User: How does this antibody Fv sit on its target, an AA1-like domain-containing protein from Nectriaceae?

Target: MHAALLLLSALPSALALHSYSVPMNLRVAEADNDDPCVLPDDYHIVGYSSEAKSDGQTLSAFNFTFKDDTTNITTPCEFNSSSVSVPGNGTPRYLCDNNDIEFLWQDEERRLTMIQKVCPDTNGASAYEVAGGVRLWIKCPESGGACATNTTDYRALFVSLNPVMNPSRV

Starting design: VH: QVQLQESGAGLVKPSETLSLTCGVAGGSIDNNYWSWIRQPPGKGLEWIGEILNGESTNYNPSLKSRVTISVDTSKSQFSLKLSSVTAADTAVYYCARHPDDGFSPPFFDYWGQGTLVTVSS VL: DIQMTQSPSILSASVGDRVTITCRASQSVYGYLAWYQQKPGKAPTLVIYDSDFLQSGVPSRFSGTESGTEFTLTISSLQPDDFATYYCQQNMNLPLTFGQGTKLEIK

Backbone model:
């Protein structure tokens, strides 16, 4: 790779392009300033707060604010014993207060994965979703209770774009 | 450039403990997940488990009762012990790294060359 | 556990061919999928990470796609160095799991 090309492509892929592949129809839609299709690169998890069960390991509850400056979405997200997963198979998903934002949590990995519906059609329904996860540093008392994090603001990248799976056929 | 190299005995008797060490050169052993992966002759790959610099371990449930992975930061090494081995544990054993940089999904970007361990019955 | 199913198990092809190897996950893995190349007697090497991004140093004839739970690895113009066994691997859930492999052979 030549040094002059490095000045153009030496910028990380996040500077010029998304951290996920975008099909041509969505690239066209994104480039149209009048199209509501906005594809985000990253998001923030703000104010993550959690509680562990008495084993000091399994989280019984957590909450945070999801923030995506690209799509101008800010929404509270919460998990507790009353939470009901959305229909589907695989790792359970949960809705945030904004129904376009979903999450899943993997206790052993300490990984939060955010899922955001994007690019609404002419009827306002989004046919695509982006996703990306981040591992959180969480330290819990051995007897359970309120856990600590190492920051109040985690930044994560979206790394996947897929069509929305339609659960009405399950 | 991160370099990984497995070492240990290539022959283990049934019911004994398989013990391997992976030396890590050219990178920090901190802030990464270090894994052991095995491949029986002529077969596919099986993840054994991972460790993040002595802080946490995760093991494949199929092996969890027999596996210990540990790290020695001062020697820049991590180790695998697999107890109560049988002929089914005969495989090439690899150590591997997956970075935890918070941005990319952690996949195995560096592998050791592998070492064959035979369990003789 | 997430099962990863590759097809075909064996693929015969000639130098210059376009080849495609498919991997299906038993549930959504959200881009947490990698492709590895393994030559006989050697360790696997990373080809594609994040389902469709090329690892540094890998030739541009390799590409990946993601559609739901189906992933592909494509080699646009097969070279002699590309004859190997290919594995997909998910890193969505523990335990980390690999497909059973696809052996790419000279026709």
């Amino acid at each position: 790779m030549h040094a002059a090309l490095l000045l153009l492509s030496a910028l990380p892929s996040a500077l010029a392009l998304h951290s996920y592949s975008v099909p041509m129809n969505l690239r066209v839609a994104e480039a149209d300033n009048d199209d509501p299709c906005v594809l985000p690169d990253d998001y923030h998890i703000v104010g993550y707060s959690s509680e562990a069960k008495s084993d000091g390991q399994t989280l019984s509850a957590f909450n945070f604010t999801f923030k995506d400056d690209t799509t101008n979405i800010t929404t509270p997200c919460e998990f507790n014993s009353s939470s009901v997963s959305v229909p589907g198979n695989g790792t359970p998903r949960y809705l945030c207060d904004n129904n376009d934002i979903e999450f899943l949590w993997q206790d052993e990995e300490r990984r939060l994965t955010m899922i955001q519906k994007v690019c609404p059609d002419t009827n306002g329904a989004s046919a695509y979703e982006v996703a990306g996860g981040v591992r959180l540093w969480i330290k819990c008392p051995e007897s359970g209770g309120a856990c600590a994090t190492n920051t109040t603001d985690y930044r994560a990248l979206f790394v996947s774009l897929n069509p929305v799976m339609n659960p009405s056929r399950v | 450039q991160v370099q990984l190299q497995e070492s240990g005995a290539g022959l283990v008797k049934p019911s004994e403990t398989l013990s391997l060490t992976c030396g890590v050169a050219g990178g920090s052993i901190d802030n990464n997940y270090w894994s052991w992966i095995r491949q029986p002759p002529g077969k596919g790959l099986e993840w054994i488990g991972e460790i993040l610099n002595g802080e946490s371990t995760n093991y494949n449930p199929s092996l969890k009762s027999r596996v210990t992975i540990s790290v020695d930061t001062s020697k820049s090494q991590f180790s695998l012990k697999l107890s109560s081995v049988t002929a089914a544990d005969t495989a090439v054993y690899y150590c591997a790294r997956h970075p935890d940089d918070g941005f990319s999904p952690p996949f195995f970007d560096y592998w050791g060359q592998g070492t064959l361990v035979t369990v003789s019955s | 556990d997430i099962q990863m199913t590759q097809s075909p198990s064996i693929l015969s092809a000639s130098v210059g061919d376009r080849v495609t190897i498919t991997c299906r996950a038993s549930q959504s893995v959200y881009g947490y999928l990698a492709w590895y190349q393994q030559k006989p007697g050697k360790a696997p090497t990373l080809v594609i990470y994040d389902s469709d991004f090329l690892q540094s140093g890998v030739p541009s004839r390799f590409s990946g796609t993601e559609s739901g739970t189906e992933f592909t690895l494509t080699i646009s113009s097969l070279q002699p160095d590309d004859f190997a066994t290919y594995y997909c691997q998910q890193n969505m859930n523990l335990p980390l799991t690999f497909g059973q492999g696809t052996k790419l052979e000279i026709k």

Model: All structures and effects here are predicted; none comes from measurement. Numbering is sequential along each chain.

The light chain makes most of the contact. Its CDR-L1 and CDR-L3 lie against the target's strands around L104, R111 and I115, while CDR-L2 reaches the target's S19 loop. The heavy chain meets target R135, R155 and L157. Each step is compared with the parent, the best design so far.

User: Light-chain Y30R+M92R changes a tyrosine that hydrogen-bonds to target R93 and rests on L104, I115 and A131, and a methionine against target L104. Keep or toss, binding-wise?

Model: Toss; predicted binding worsens greatly, and no reliable pose emerges. Two positive charges probably suit this hydrophobic patch poorly, with target R93 and R111 nearby.

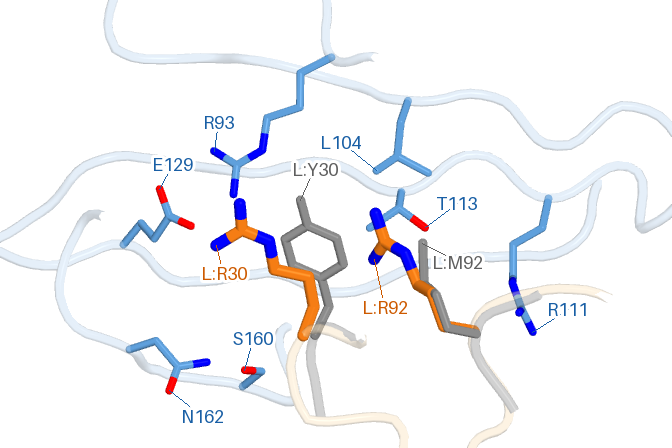
Light-chain Y30R+M92R overlaid on the parent's pose near target R93, L104 and R111, with old side chains gray, new ones orange and target residues blue. Dashes in these pictures mark polar contacts in a single prediction; some don't hold up in repeat predictions, and the text doesn't count them.

User: Heavy-chain Y33 hydrogen-bonds to target R135, and light-chain Y30 covers that patch. Does heavy-chain Y33E + light-chain Y30S make a weaker binder?

Model: Yes, far weaker in the prediction, with no dependable placement. Both mutations remove an aromatic ring, which likely costs packing at separate sites.

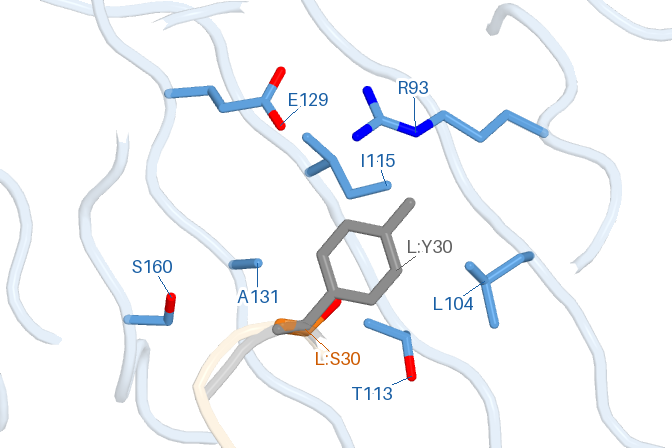
Light-chain Y30S overlaid on the parent's pose near target R93, L104 and I115.

User: Light-chain Y30R+M92L replaces two residues touching target L104. Does this variant hold on more tightly?

Model: Seemingly not; its modelled grip loosens sharply, and its pose is uncertain. Keeping light-chain position 92 hydrophobic brings no rescue, which casts suspicion on the arginine.

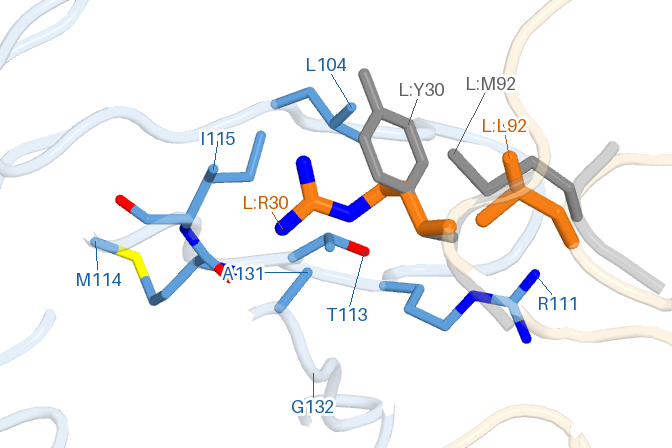
Light-chain Y30R+M92L overlaid on the parent's pose near target L104, R111 and I115.

User: Light-chain Y30 meets target R93 and the patch, while light-chain N93 hydrogen-bonds to target Q106. Say whether Y30P+N93D hurts or helps binding.

Model: It hurts predicted binding badly, leaving no trustworthy contacts. Proline may distort CDR-L1 as well as removing the aromatic ring, and aspartate may be costly to bury.

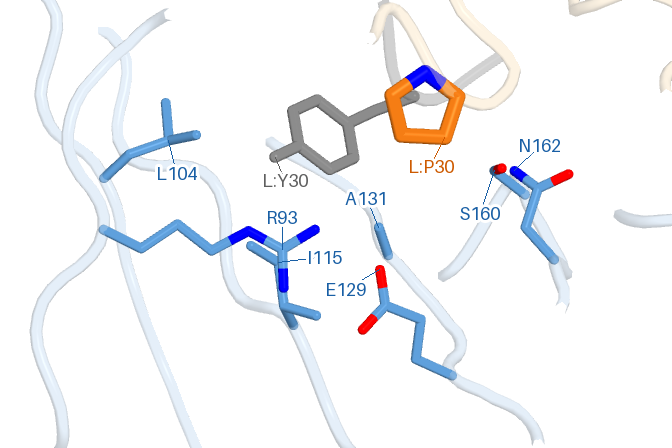
Light-chain Y30P overlaid on the parent's pose near target R93, L104 and I115.

User: Light-chain Y30F+F53Y alters the ring bonded to target R93 and the ring against target S19 and Y20. Is this a weaker or stronger partner?

Model: Weaker, the prediction suggests, and the pose is unsettled. The drop is smaller than with the earlier light-chain Y30 replacements, so the ring may preserve some packing. Either the lost hydroxyl or the added one could be responsible.

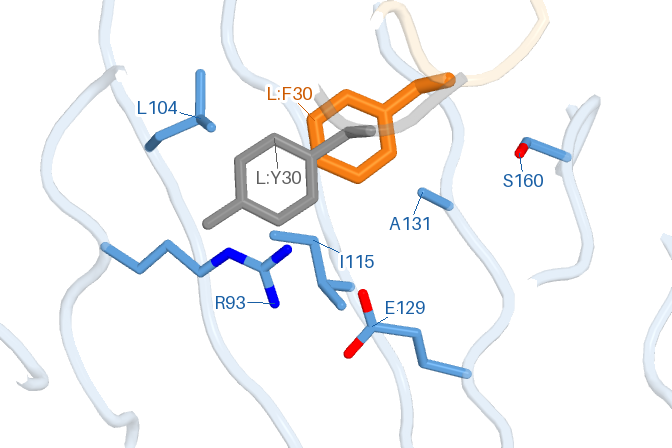
Light-chain Y30F near target R93, L104 and I115.

User: Heavy-chain N58 only grazes target E108. Light-chain M92 touches target L104, and its backbone bonds to target Q106 and R111. Should N58Y+M92R be considered a gain-of-binding variant?

Model: No, it is predicted to lose much binding, and it cannot be placed reliably. Arginine may be repelled by target R111, though the bulky tyrosine could contribute.

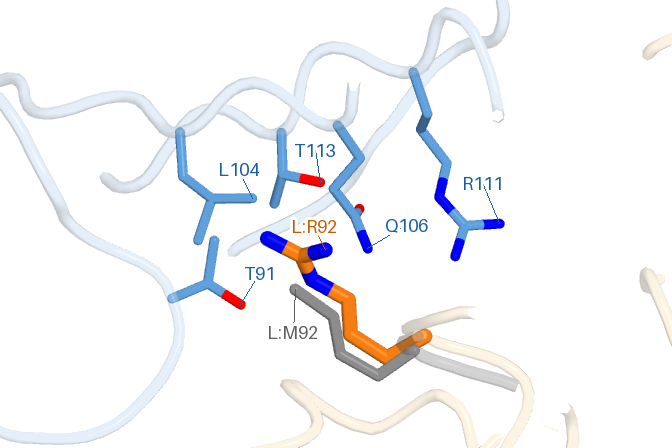
Light-chain M92R overlaid on the parent's pose near target L104, Q106 and R111.

User: Heavy-chain P105 has no lasting target contact. Light-chain L94 leans on target E109 and bonds to it through the backbone. P105S+L94I: keep or toss?

Model: Keep; predicted binding improves greatly, making this the parent. Light-chain I94 retains those contacts and heavy-chain S105 gains none, but light-chain Y32 now rests on target R111 and hydrogen-bonds to T113. Removing the proline or adding a beta-branched side chain may let the loops settle better.

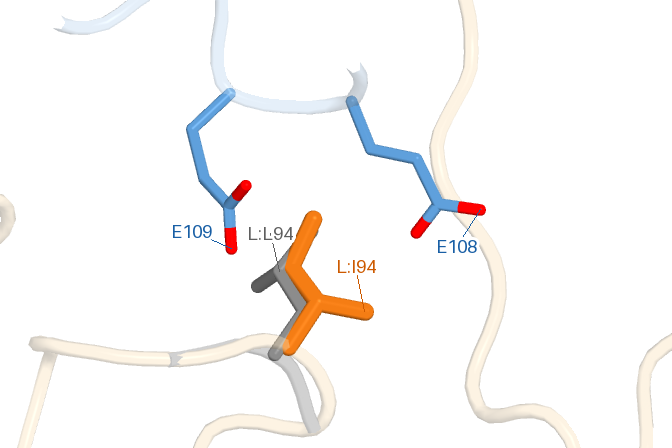
Light-chain L94I near target E108 and E109.

User: Light-chain Q27 lies against target G90, and light-chain Y30 against target R93 and the patch. Does Q27F+Y30K make a weaker binder?

Model: Yes, much weaker as modelled, with no credible pose. Lysine probably fits the patch as poorly as arginine, though the phenylalanine's share is unknown.

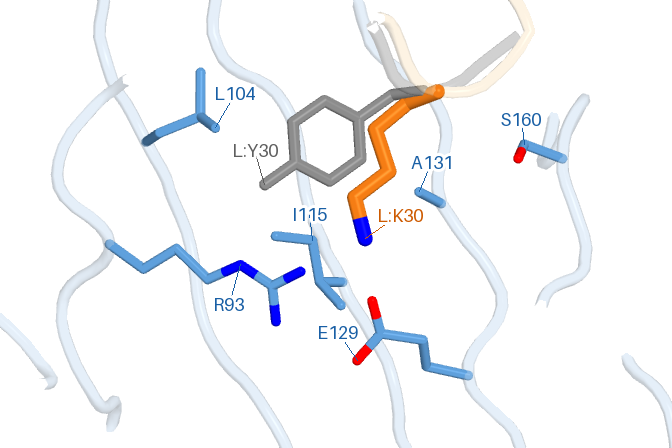
Light-chain Y30K overlaid on the parent's pose near target R93, L104 and I115.

User: Heavy-chain E50 lacks a steady target partner, and light-chain F53 touches target S19. Does the E50K+F53Y variant hold on more tightly?

Model: Seemingly yes, by prediction, and it becomes the parent. Heavy-chain K50 forms a salt bridge with target E109, while heavy-chain D100 and G102 engage target R135 through a salt bridge and a backbone bond. Light-chain Y53 makes no stable contact, and light-chain Y30 stops leaning on target R93. Reversing a charge beside an acidic helix is the likeliest benefit, though it is not isolated.

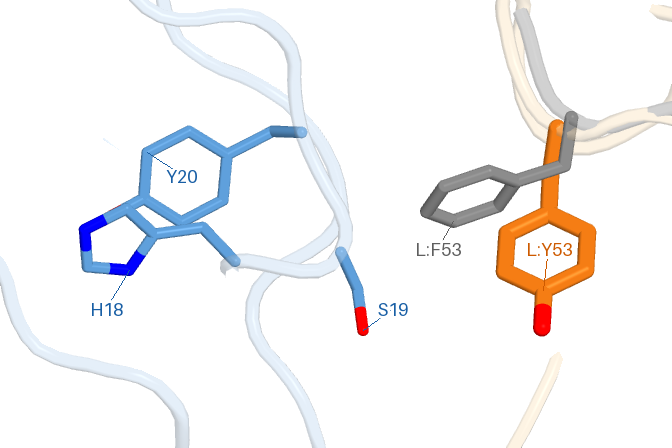
Light-chain F53Y near target H18, S19 and Y20.

User: Neither heavy-chain F108 nor light-chain Y53 consistently touches the target. Say whether F108L+Y53F hurts or helps binding.

Model: Neither; computed binding is about the same, so the parent stays. Heavy-chain L108 makes no lasting contact. Light-chain F53 regains target S19 and heavy-chain S104 meets target V134, perhaps offsetting the loss of the heavy-chain G102 bond.

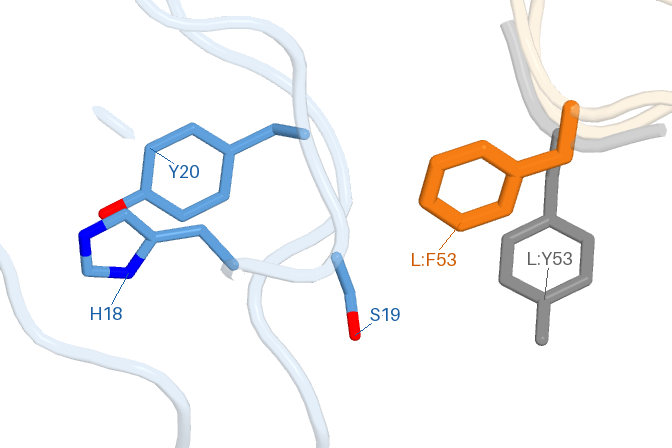
Light-chain Y53F near target H18, S19 and Y20.

User: Heavy-chain N58 now hydrogen-bonds to target E108, and the backbone of light-chain N91 to target R111. Is N58H+N91P a weaker or stronger partner?

Model: Weaker, it appears from the prediction. Heavy-chain H58 rests on target E108 and bonds to its backbone, and heavy-chain E55 gains a salt bridge to target R135. However, light-chain positions 91 and 92 both lose their bonds to target R111, possibly because proline constrains CDR-L3.

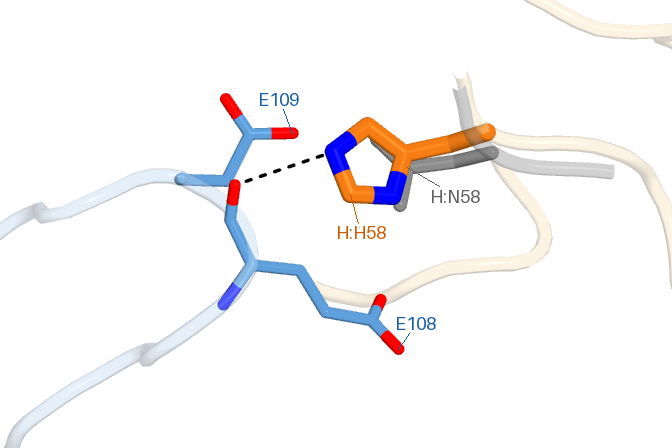
Heavy-chain N58H near target E108 and E109.

User: Heavy-chain N58 bonds to target E108, while light-chain Y32 touches target R111 and bonds to T113. Should N58Y+Y32F be considered a gain-of-binding variant?

Model: No, it is expected to lose binding. Heavy-chain Y58 lies against target E108 and bonds to its backbone. Light-chain F32 still touches target R111 but has no hydroxyl for T113. Either change in hydrogen bonding could explain the loss.

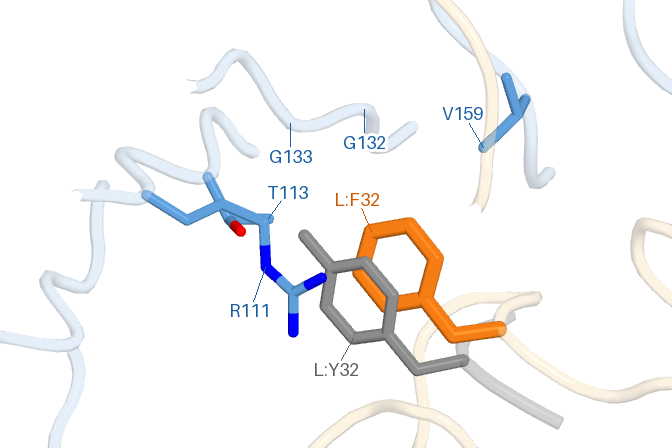
Light-chain Y32F near target R111, T113 and V159.

User: Heavy-chain K50 pairs with target E109, and light-chain L96 has no regular contact. K50E+L96W: keep or toss?

Model: Either. Predicted binding is essentially unaffected, and the parent stays. Heavy-chain E50 merely brushes target R135, and the salt bridge to target E109 and the heavy-chain G102 bond disappear. Light-chain W96 presses against target E109 and the light-chain I94 backbone bonds to it, which may compensate.

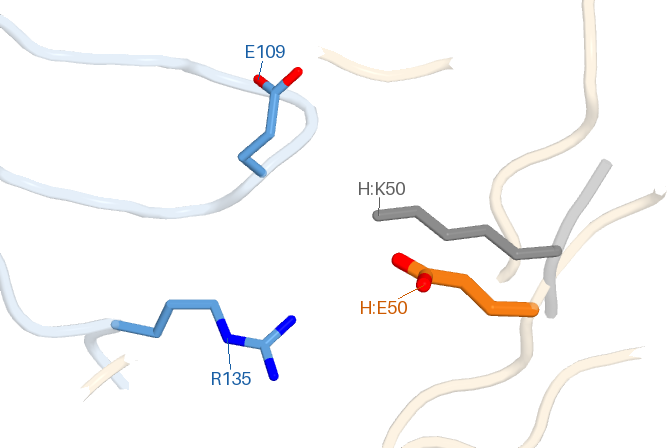
Heavy-chain K50E near target E109 and R135.

User: Heavy-chain L52 skims target R135, and light-chain Y32 engages target R111 and T113. Does L52F+Y32F make a weaker binder?

Model: Yes, weaker as predicted. Heavy-chain F52 finds no steady partner, light-chain F32 keeps only target R111, and light-chain I94 leaves target E108. Heavy-chain Y33 gains a bond to target R135 and light-chain M92 packs against target Q106, apparently not enough. Both Y32F variants fall behind, pointing to the missing hydroxyl.

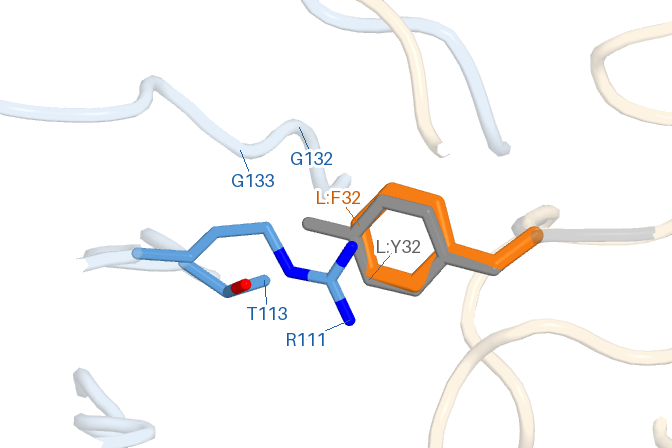
Light-chain Y32F near target R111, T113 and G133.

User: Heavy-chain N58 bonds to target E108, and light-chain Y30 covers target L104, I115 and A131. Does the N58Y+Y30R variant hold on more tightly?

Model: Seemingly not; its computed grip loosens greatly, and no convincing pose remains. Even this improved parent probably needs an aromatic ring on the patch, although N58Y may add to the loss.

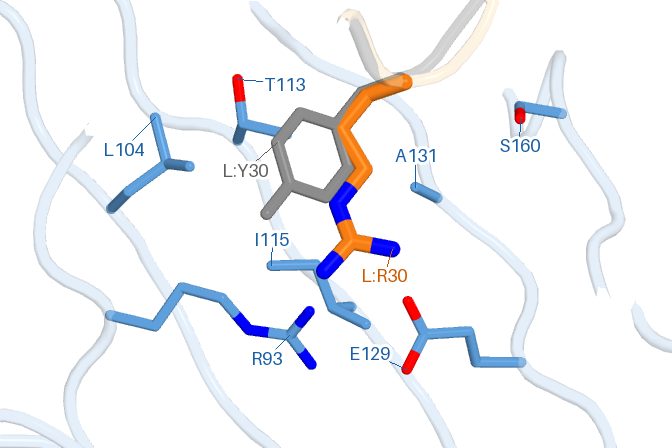
Light-chain Y30R overlaid on the parent's pose near target L104, I115 and A131.

User: Light-chain Y30R+Y32F changes the tyrosine on the patch and the one at target R111 and T113. Say whether it hurts or helps binding.

Model: It hurts severely in the prediction, with placement too uncertain to read contacts. It likely sacrifices both hydrophobic packing and a hydrogen bond from CDR-L1.

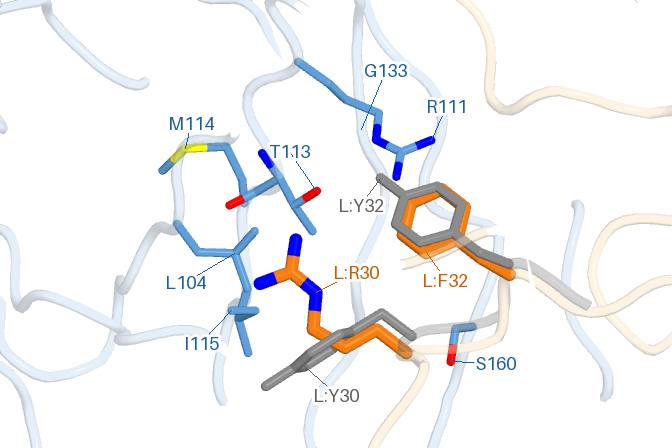
Light-chain Y30R+Y32F overlaid on the parent's pose near target L104, R111 and T113.

User: Heavy-chain F108 and light-chain L96 both lack persistent target contacts. Is F108L+L96W a weaker or stronger partner?

Model: Stronger, as modelled, so it becomes the parent. Heavy-chain L108 still makes no steady contact, and light-chain W96 just grazes target E109. Light-chain Y32 switches its hydrogen bond from target T113 to R111 and settles against G132 and V159, while light-chain N91 and M92 lose their bonds to target R111. These contacts do not clearly explain the gain; repacking between the two chains is one possibility.

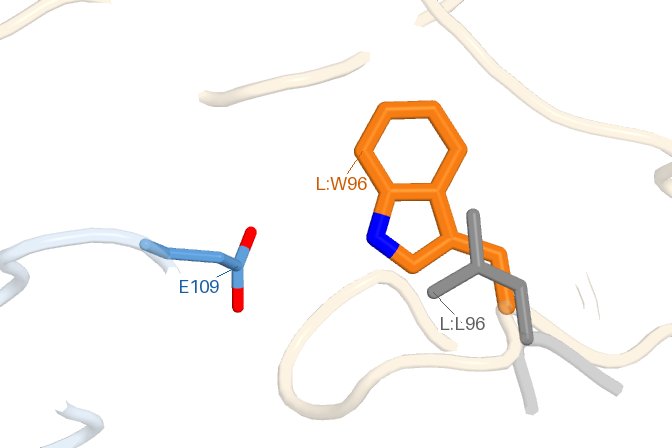
Light-chain L96W near target E109.

User: Which design is best overall?

Model: The one carrying heavy-chain E50K+P105S+F108L and light-chain F53Y+L94I+L96W, which is predicted to bind far better than the start.

Its sequence: VH: QVQLQESGAGLVKPSETLSLTCGVAGGSIDNNYWSWIRQPPGKGLEWIGKILNGESTNYNPSLKSRVTISVDTSKSQFSLKLSSVTAADTAVYYCARHPDDGFSSPFLDYWGQGTLVTVSS VL: DIQMTQSPSILSASVGDRVTITCRASQSVYGYLAWYQQKPGKAPTLVIYDSDYLQSGVPSRFSGTESGTEFTLTISSLQPDDFATYYCQQNMNIPWTFGQGTKLEIK

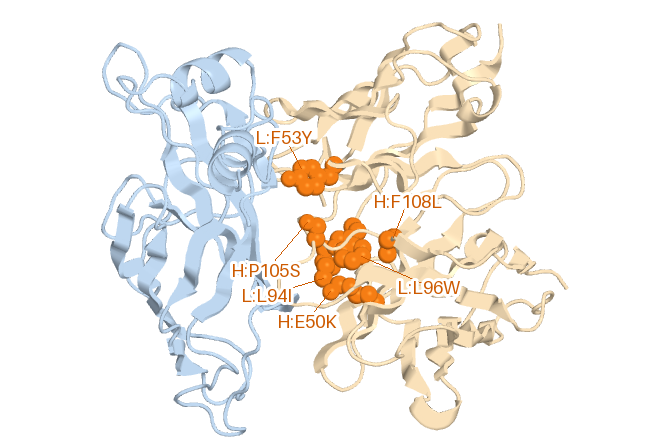
The final complex, with the target pale blue, the binder pale orange and side chains that differ from the start as orange spheres.

User: What does this target want from a binder?

Model: On the target's strands, the predictions favor two light-chain tyrosines: Y30 covering target L104, I115 and A131, and Y32 offering its hydroxyl to target R111 or T113. Beside them, hydrophobic light-chain M92 meets target L104, and polar light-chain N93 bonds to target T91 and Q106.

Around that core, they favor complementary charges and hydrogen bonds. Heavy-chain K50 and N58 face target E109 and E108, while heavy-chain D100 and aromatic Y33 hold target R135. Light-chain D52 and Y53 end up bonded to the target loop from H18 to S21, and light-chain framework E66 to target S160 and N162. Heavy-chain S105 and L108 and light-chain I94 and W96 may help shape the fit, though each mutation is seen only as part of a pair.

The predictions argue against replacing light-chain Y30, especially with a charged residue, serine or proline, and against removing the hydroxyl of light-chain Y32. Less certainly, they disfavor light-chain R92 or P91 and a ring at heavy-chain position 58.